# Shaping an antibody against a bacterial excisionase

A methionine juts from a helix of bacterial excisionase, offering a hydrophobic foothold among lysines. The binder is an antibody Fv with heavy (HC) and light (LC) chains. All structures and outcomes here come from computation, not measurement.

Target: MESTKRGPAKYLPGTNIQALERNIWAKGIEIATPRGKNTKWKIQDLGEIIGASEGKETKYMRVECSQGVIHGHPISKAEFTKLMKRVL

Starting design: VH: QVQLVQSGAEVKKPGASVKVSCKGSGYNFKLDWIHWVRQAPGQRLEWIGEIFPAIRLTYYNQKFKGRVTLTVDISASTAYMELSSLRSEDTAVYYCARMLPLGDEDDEEVVWGQGTLVTVSS VL: DVVMTQSPLSLPVTPGEPASISCRSSQSLVDSNGNNGLNWYLQKPGQSPQLLIYGASNRASGVPDRFSGSGSGTDFTLKISRVEAEDVGVYYCMQYWEDPYTFGQGTKVEIK

Structure prediction before any mutation:
């Protein structure tokens, strides 16, 4: 798990990404999105390292659903903490 | 307008426990993190942990895990930090704080309590 | 733990002169959006800490424009363009990029 530059987050090798995304969508913490967006966001502390964000290991994720499509990213502790302030 | 008001100074013997309170006002208490930070005499500030009251989500500095417990009473808008098995090196001023302005709101959300001196001496 | 290192630790200044405080982290504090998990606080004598700069470079409300923050990643600087008597106290950098959040040693600024 490694980023060669400041770029997209990456998952640990062998990670079932779809299963993580579905779990967070089902059980994650729902947060408010910016006004005027038609997406839903959920975040979760997964309790174990699942990937990297900005080249650093993380256990946190955000999942968004737009027009029925679920898409997730590993996020930093700092971003998770910030997003928690938007809990619905 | 936002305020955090802490309980008064405490003097304790080694091996005892202390529970410091922190009452918040002027904001929606359950929807922001409360951090706990201490400062021993002549030492740098040291982060103890944080709690998000609405869901009682806690994170602790591993240095203190096992001796510190963070709790809240939402109906009283009050956070608590309990530190057990006190030692002389736990003598410090303990602060509660809303210390990170990274939300969607302005930095006026940042406020520190006045501090609580806890003295541990035999 | 992320180690935060400040220099100098003691900074006697003459009123009206500039001051500069350095803060280095043992690892990068910047995300893919360019945001840095780095704040500066001032603790005036007998007071609780107060926020000066957040996100490395953003002045908090009510902070005079003689204070500025710069830097990214691992190297950060707080500058005071013209020190005033009310600026005495201990300045701390703090990282909140990852647990545990950690502070620098502090830089004591005093009038000489």
């Amino acid at each position: 798990m490694e980023s060669t530059k400041r770029g997209p987050a990456k998952y640990l090798p062998g990670t079932n990404i779809q299963a993580l995304e579905r779990n967070i969508w089902a059980k994650g913490i729902e947060i408010a999105t910016p006004r005027g967006k038609n997406t839903k966001w959920k975040i979760q502390d997964l309790g174990e390292i699942i990937g990297a964000s900005e080249g650093k290991e993380t256990k946190y994720m955000r999942v968004e659903c737009s027009q029925g499509v679920i898409h997730g990213h590993p996020i930093s502790k700092a971003e998770f903490t910030k997003l928690m302030k938007r809990v619905l | 307008q936002v305020q955090l008001v802490q309980s008064g100074a405490e003097v304790k013997k080694p091996g005892a426990s202390v529970k410091v309170s922190c009452k918040g006002s002027g904001y929606n208490f359950k929807l922001d993190w409360i951090h706990w930070v201490r400062q021993a005499p002549g030492q740098r500030l040291e982060w103890i942990g944080e709690i998000f009251p609405a869901i009682r989500l806690t994170y602790y500095n591993q240095k203190f895990k096992g001796r510190v417990t963070l709790t809240v009473d939402i109906s009283a808008s009050t956070a608590y930090m309990e530190l057990s098995s006190l030692r002389s090196e736990d003598t410090a001023v303990y602060y509660c704080a809303r210390m990170l302005p990274l939300g969607d709101e302005d930095d006026e959300e940042v406020v520190w309590g006045q501090g609580t001196l806890v003295t541990v001496s035999s | 733990d992320v180690v935060m290192t400040q220099s100098p630790l003691s900074l006697p200044v003459t009123p009206g002169e500039p001051a500069s405080i350095s803060c280095r982290s043992s690892q990068s504090l910047v995300d893919s959006n360019g945001n840095n998990g780095l704040n500066w606080y001032l603790q005036k004598p007998g007071q609780s800490p107060q926020l000066l700069i957040y996100g490395a470079s953003n002045r908090a409300s009510g902070v005079p424009d003689r204070f500025s923050g710069s830097g990214s990643g691992t190297d950060f600087t707080l500058k005071i363009s013209r020190v005033e008597a009310e600026d005495v106290g201990v300045y701390y950098c703090m990282q909140y990029w990852e647990d545990p959040y950690t502070f620098g040693q502090g830089t004591k600024v005093e009038i000489k």

Numbering is sequential along each chain, and residues without an HC or LC label belong to the target. Each trial modifies the reference, the best design so far.

## The loops around the helix

Problem: What does HC L102G do in CDR-H3?

Solution: It brings a predicted gain and enters the reference. HC Leu102 rests against Lys82, whereas glycine only grazes Lys85. The neighboring HC Pro101 gains a backbone hydrogen bond to Lys85, perhaps because glycine lets the loop settle differently.

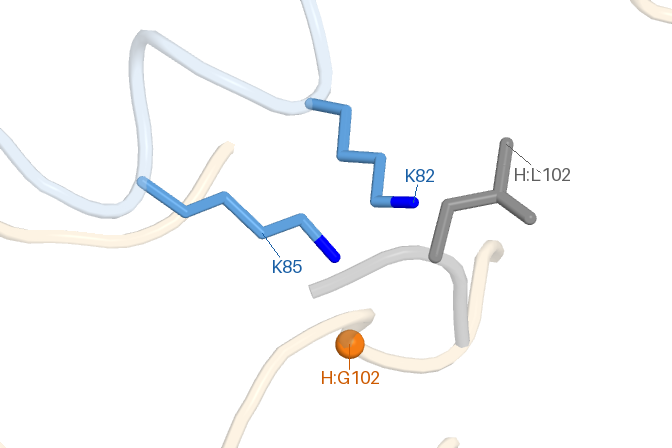
HC L102G near Lys82 and Lys85, with the old side chain gray, the new orange and target residues blue. These views use one predicted model apiece and draw its polar contacts as dashes; the text goes by what most predictions agree on, which may be fewer bonds.

Problem: How does HC I55Y/Y59R fare in CDR-H2?

Solution: It is far inferior by the score, with no reliable placement. In the reference, HC Ile55 touches Ile29 and Met84, while HC Tyr59 hydrogen-bonds to Asp45 and lies against Lys77 and Phe80. Arginine may sit poorly beside Lys77, but either substitution could be responsible.

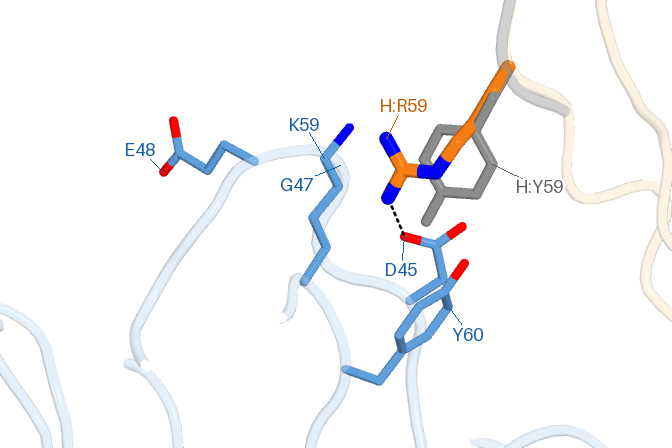
HC Y59R near Asp45, Glu48 and Tyr60, with the old binder overlaid on the new pose.

Problem: What follows from HC R56G/LC Y101P, in CDR-H2 and CDR-L3?

Solution: A weaker binder is expected. HC position 56 makes no lasting contact either way, and proline loses LC Tyr101's faint touch on Lys77 and Thr81. HC Trp33 and HC Leu100 also lose contacts with Lys85, suggesting a wider shift.

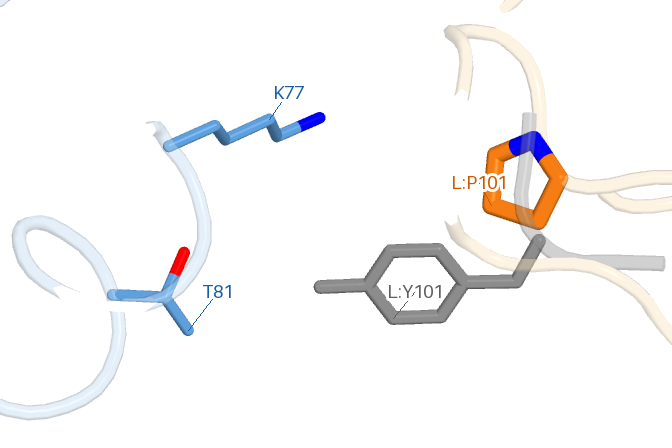
LC Y101P beside Lys77 and Thr81.

Problem: What if HC E108G/LC D31N removes acids from CDR-H3 and CDR-L1?

Solution: The predicted loss is large, and the pose becomes uncertain. HC Glu108 has no stable target contact, while LC Asp31 lies against the like-charged Glu54. Removing that repulsion might seem helpful, so the contacts do not explain the result.

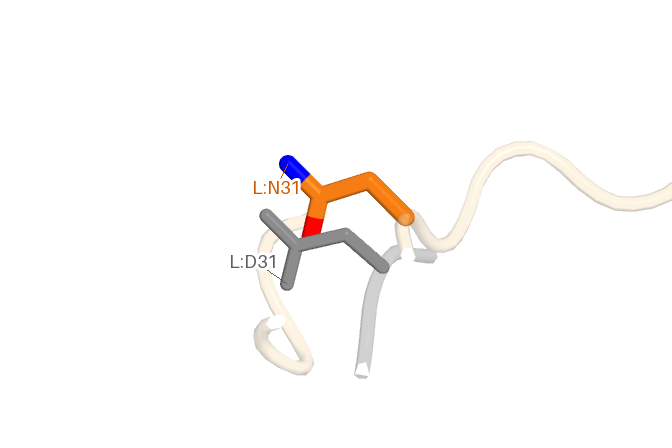
LC D31N, with the old binder overlaid on the new pose and no target residue close enough to draw.

Problem: How does LC Y101E perform alone?

Solution: It is expected to be a much weaker binder, without a dependable pose. LC Tyr101 only brushes Lys77 and Thr81, so its ring may instead support the surrounding loops, which would also fit the proline result.

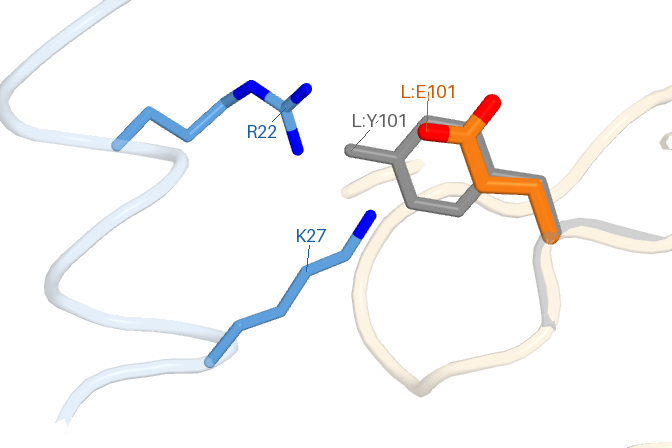
LC Y101E near Arg22 and Lys27, with the old binder superposed on the new pose.

Problem: What comes of HC Y59I/P101W, in CDR-H2 and CDR-H3?

Solution: A large predicted loss follows, leaving the placement unresolved. Isoleucine cannot reproduce HC Tyr59's hydrogen bond to Asp45, and replacing proline may disturb the backbone that meets Lys85. The effects cannot be separated.

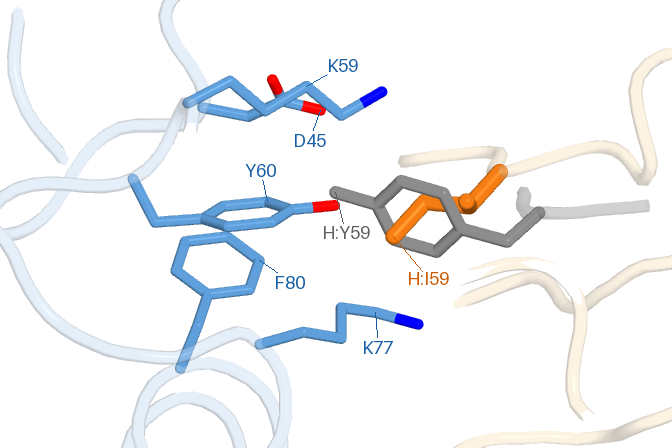
HC Y59I among Asp45, Tyr60, Lys77 and Phe80.

## The methionine patch and the light-chain edge

Problem: Where does HC I55F/LC W97Y, in CDR-H2 and CDR-L3, stand?

Solution: It is superior by the score and becomes the reference. HC Phe55 keeps isoleucine's contacts with Ile29 and Met84 and adds Val87. LC Tyr97 meets Ser76, replacing tryptophan's contacts with Lys56 and Ala78. Fuller hydrophobic coverage is a plausible reason, though neither substitution is isolated.

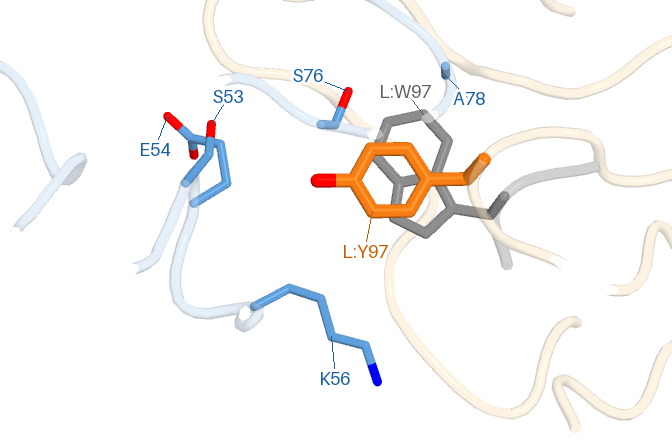
LC W97Y with Glu54, Lys56, Ser76 and Ala78.

Problem: What happens with HC W33N/LC Y97L, in CDR-H1 and CDR-L3?

Solution: Predicted binding falls sharply, and no trustworthy pose emerges. HC Trp33 covers Thr81, Met84 and Lys85 and hydrogen-bonds to the Thr81 backbone. Asparagine is probably too small for that role, although replacing LC Tyr97 beside Ser76 may contribute.

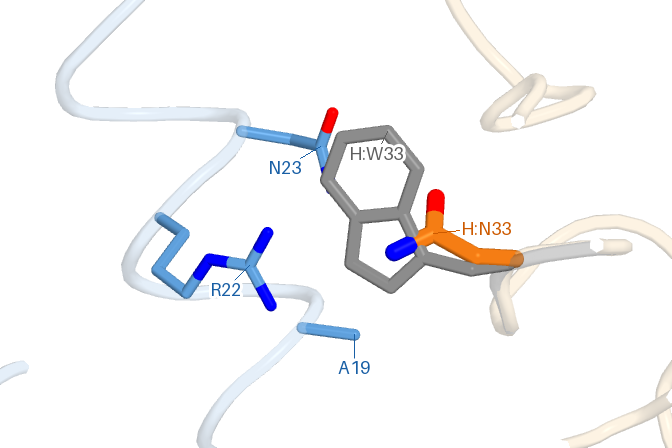
HC W33N near Ala19, Arg22 and Asn23, with the old binder overlaid on the new pose.

Problem: How do the charge changes HC G102D/LC D31R fare?

Solution: The pair is far inferior by the score and cannot be placed confidently. HC Gly102 lies near Lys85 and LC Asp31 near Glu79, so both new charges look complementary. Contacts offer no explanation, though losing glycine's flexibility might matter.

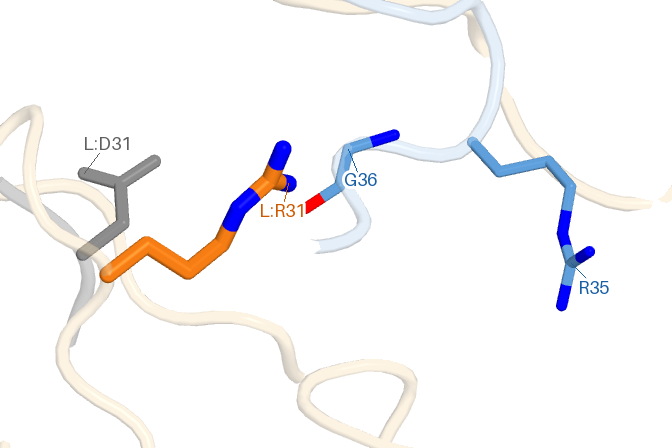
LC D31R near Arg35 and Gly36, with the old binder superposed on the new pose.

Problem: What does HC F52Y/Y59E do in CDR-H2?

Solution: A much weaker binder is expected, with an uncertain pose. HC Phe52 contacts Met84 and Val87, where a hydroxyl may be costly to bury. Glutamate removes HC Tyr59's ring and could repel Asp45. Either might account for the loss.

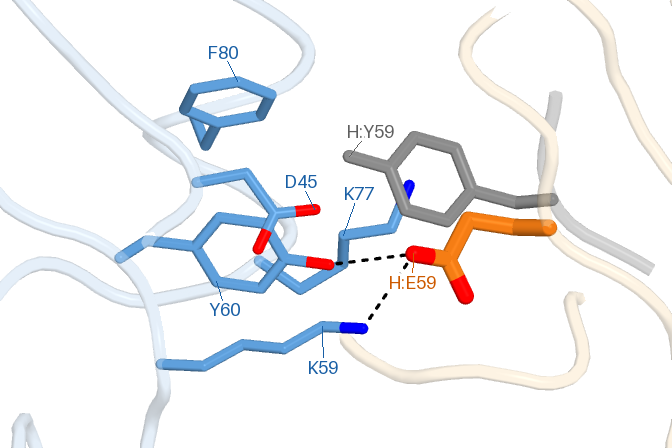
HC Y59E among Asp45, Tyr60, Lys77 and Phe80.

Problem: How does LC Q27E/N35W compare in CDR-L1?

Solution: The prediction is essentially unchanged, and the reference stays. LC Glu27 turns a glancing contact with Lys56 into a salt bridge, while LC position 35 only skims Lys82 either way. The cost of shedding water may offset the new attraction.

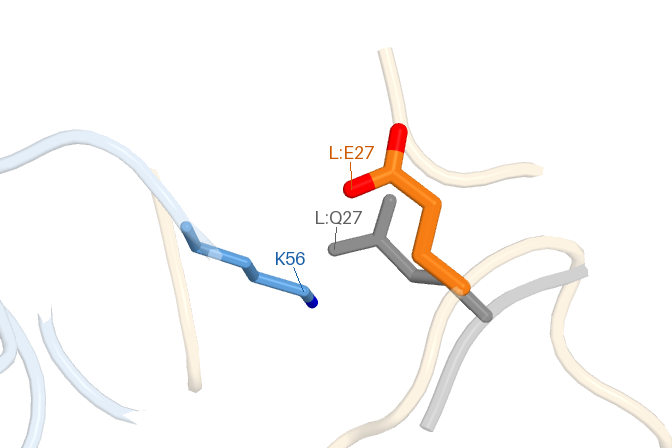
LC Q27E beside Lys56.

Problem: What results from LC D99R/Y101P in CDR-L3?

Solution: The predicted loss is large, with no convincing pose. Arginine reverses the charge of LC Asp99, which forms a salt bridge with Lys77. Repulsion is plausible, but the proline also appears in an earlier inferior design.

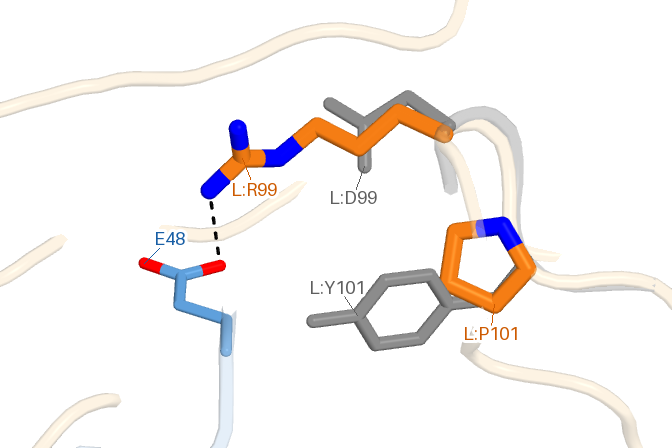
LC D99R/Y101P near Glu48, with the old binder overlaid on the new pose.

Problem: What about HC F55V/E109D, in CDR-H2 and CDR-H3?

Solution: This design is inferior by the score. HC Phe55 spans Ile29, Met84 and Val87, whereas valine scarcely reaches Met84. Neither acid at HC position 109 holds a target contact, so lost hydrophobic packing is the likelier cause.

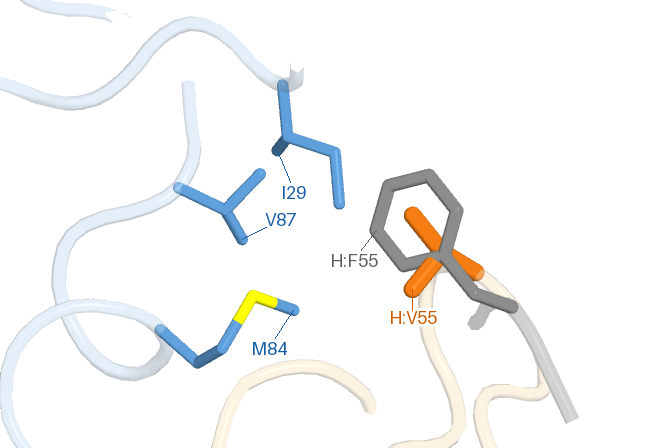
HC F55V with Ile29, Met84 and Val87.

## The flanks of the site

Problem: What does HC L31K/LC N33K do in CDR-H1 and CDR-L1?

Solution: It is expected to be a stronger binder and becomes the reference. HC Lys31 lies against Val87, probably through its hydrocarbon stem, where leucine only grazes Lys85 and Val87. LC position 33 remains marginally in touch with Glu79, and LC Ser32 gains hydrogen bonds to Glu54. Credit cannot be divided.

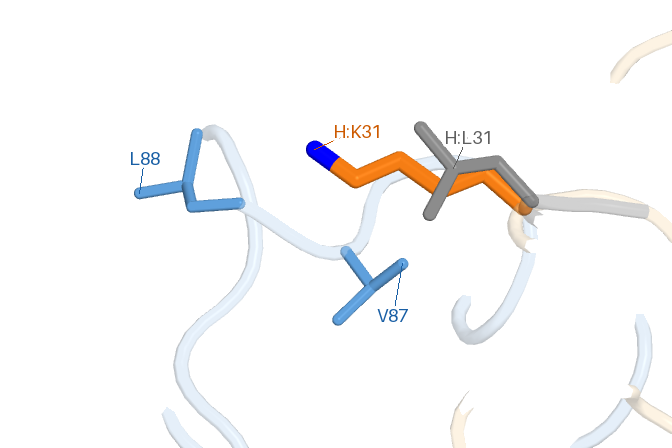
HC L31K beside Val87 and Leu88.

Problem: How does HC Y59P/LC V30A, in CDR-H2 and CDR-L1, fare?

Solution: It brings a large predicted loss. Proline gives up HC Tyr59's hydrogen bond to Asp45 and its packing against Tyr60 and Phe80, and hardly reaches Lys77. LC position 30 makes no persistent contact either way, pointing to the missing tyrosine as the probable cause.

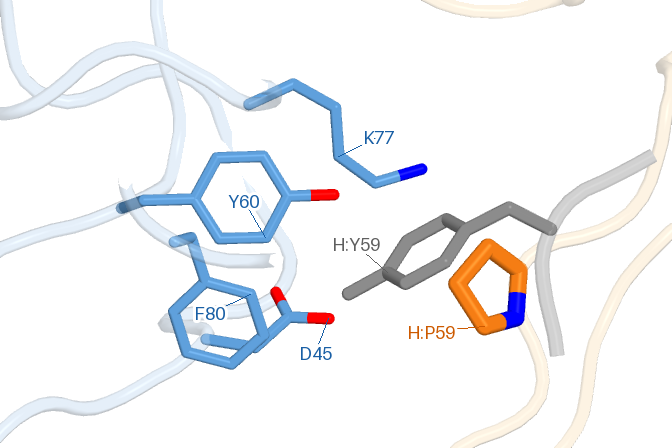
HC Y59P among Asp45, Tyr60, Lys77 and Phe80.

## The whole interface

The best design carries HC L31K/I55F/L102G and LC N33K/W97Y. It is far superior to the start by the score, and its interface is predicted with moderate confidence.

Final design: VH: QVQLVQSGAEVKKPGASVKVSCKGSGYNFKKDWIHWVRQAPGQRLEWIGEIFPAFRLTYYNQKFKGRVTLTVDISASTAYMELSSLRSEDTAVYYCARMLPGGDEDDEEVVWGQGTLVTVSS VL: DVVMTQSPLSLPVTPGEPASISCRSSQSLVDSKGNNGLNWYLQKPGQSPQLLIYGASNRASGVPDRFSGSGSGTDFTLKISRVEAEDVGVYYCMQYYEDPYTFGQGTKVEIK

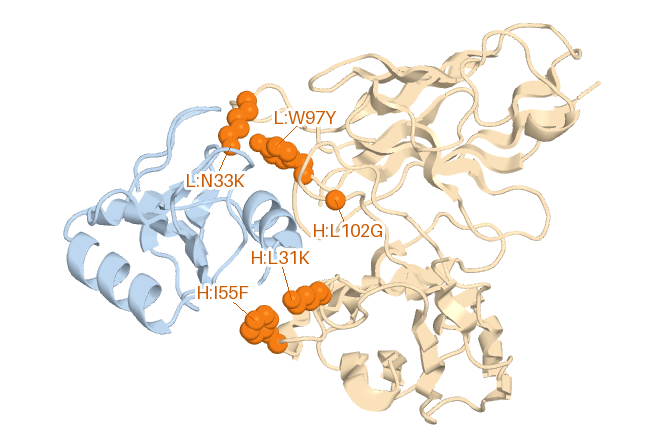
The final complex, with the target pale blue, the binder pale orange and side chains that differ from the start as orange spheres.

The predictions favor aromatic coverage around Met84, supplied by HC Trp33, HC Phe52 and HC Phe55, with HC Tyr59 reaching both Asp45 and Phe80. Acids meet the lysines: HC Asp32 pairs with Lys85, HC Glu50 and LC Asp99 with Lys77, and LC Glu98 with Lys56. Single substitutions support a flexible HC Gly102 and an aromatic LC Tyr101, while HC Lys31 and LC Lys33 are favored as a pair.

The predictions discourage replacing HC Tyr59 or LC Tyr101, shrinking HC Trp33 or HC Phe55, and removing the acids at LC positions 31 and 99, although most of this evidence comes from paired substitutions.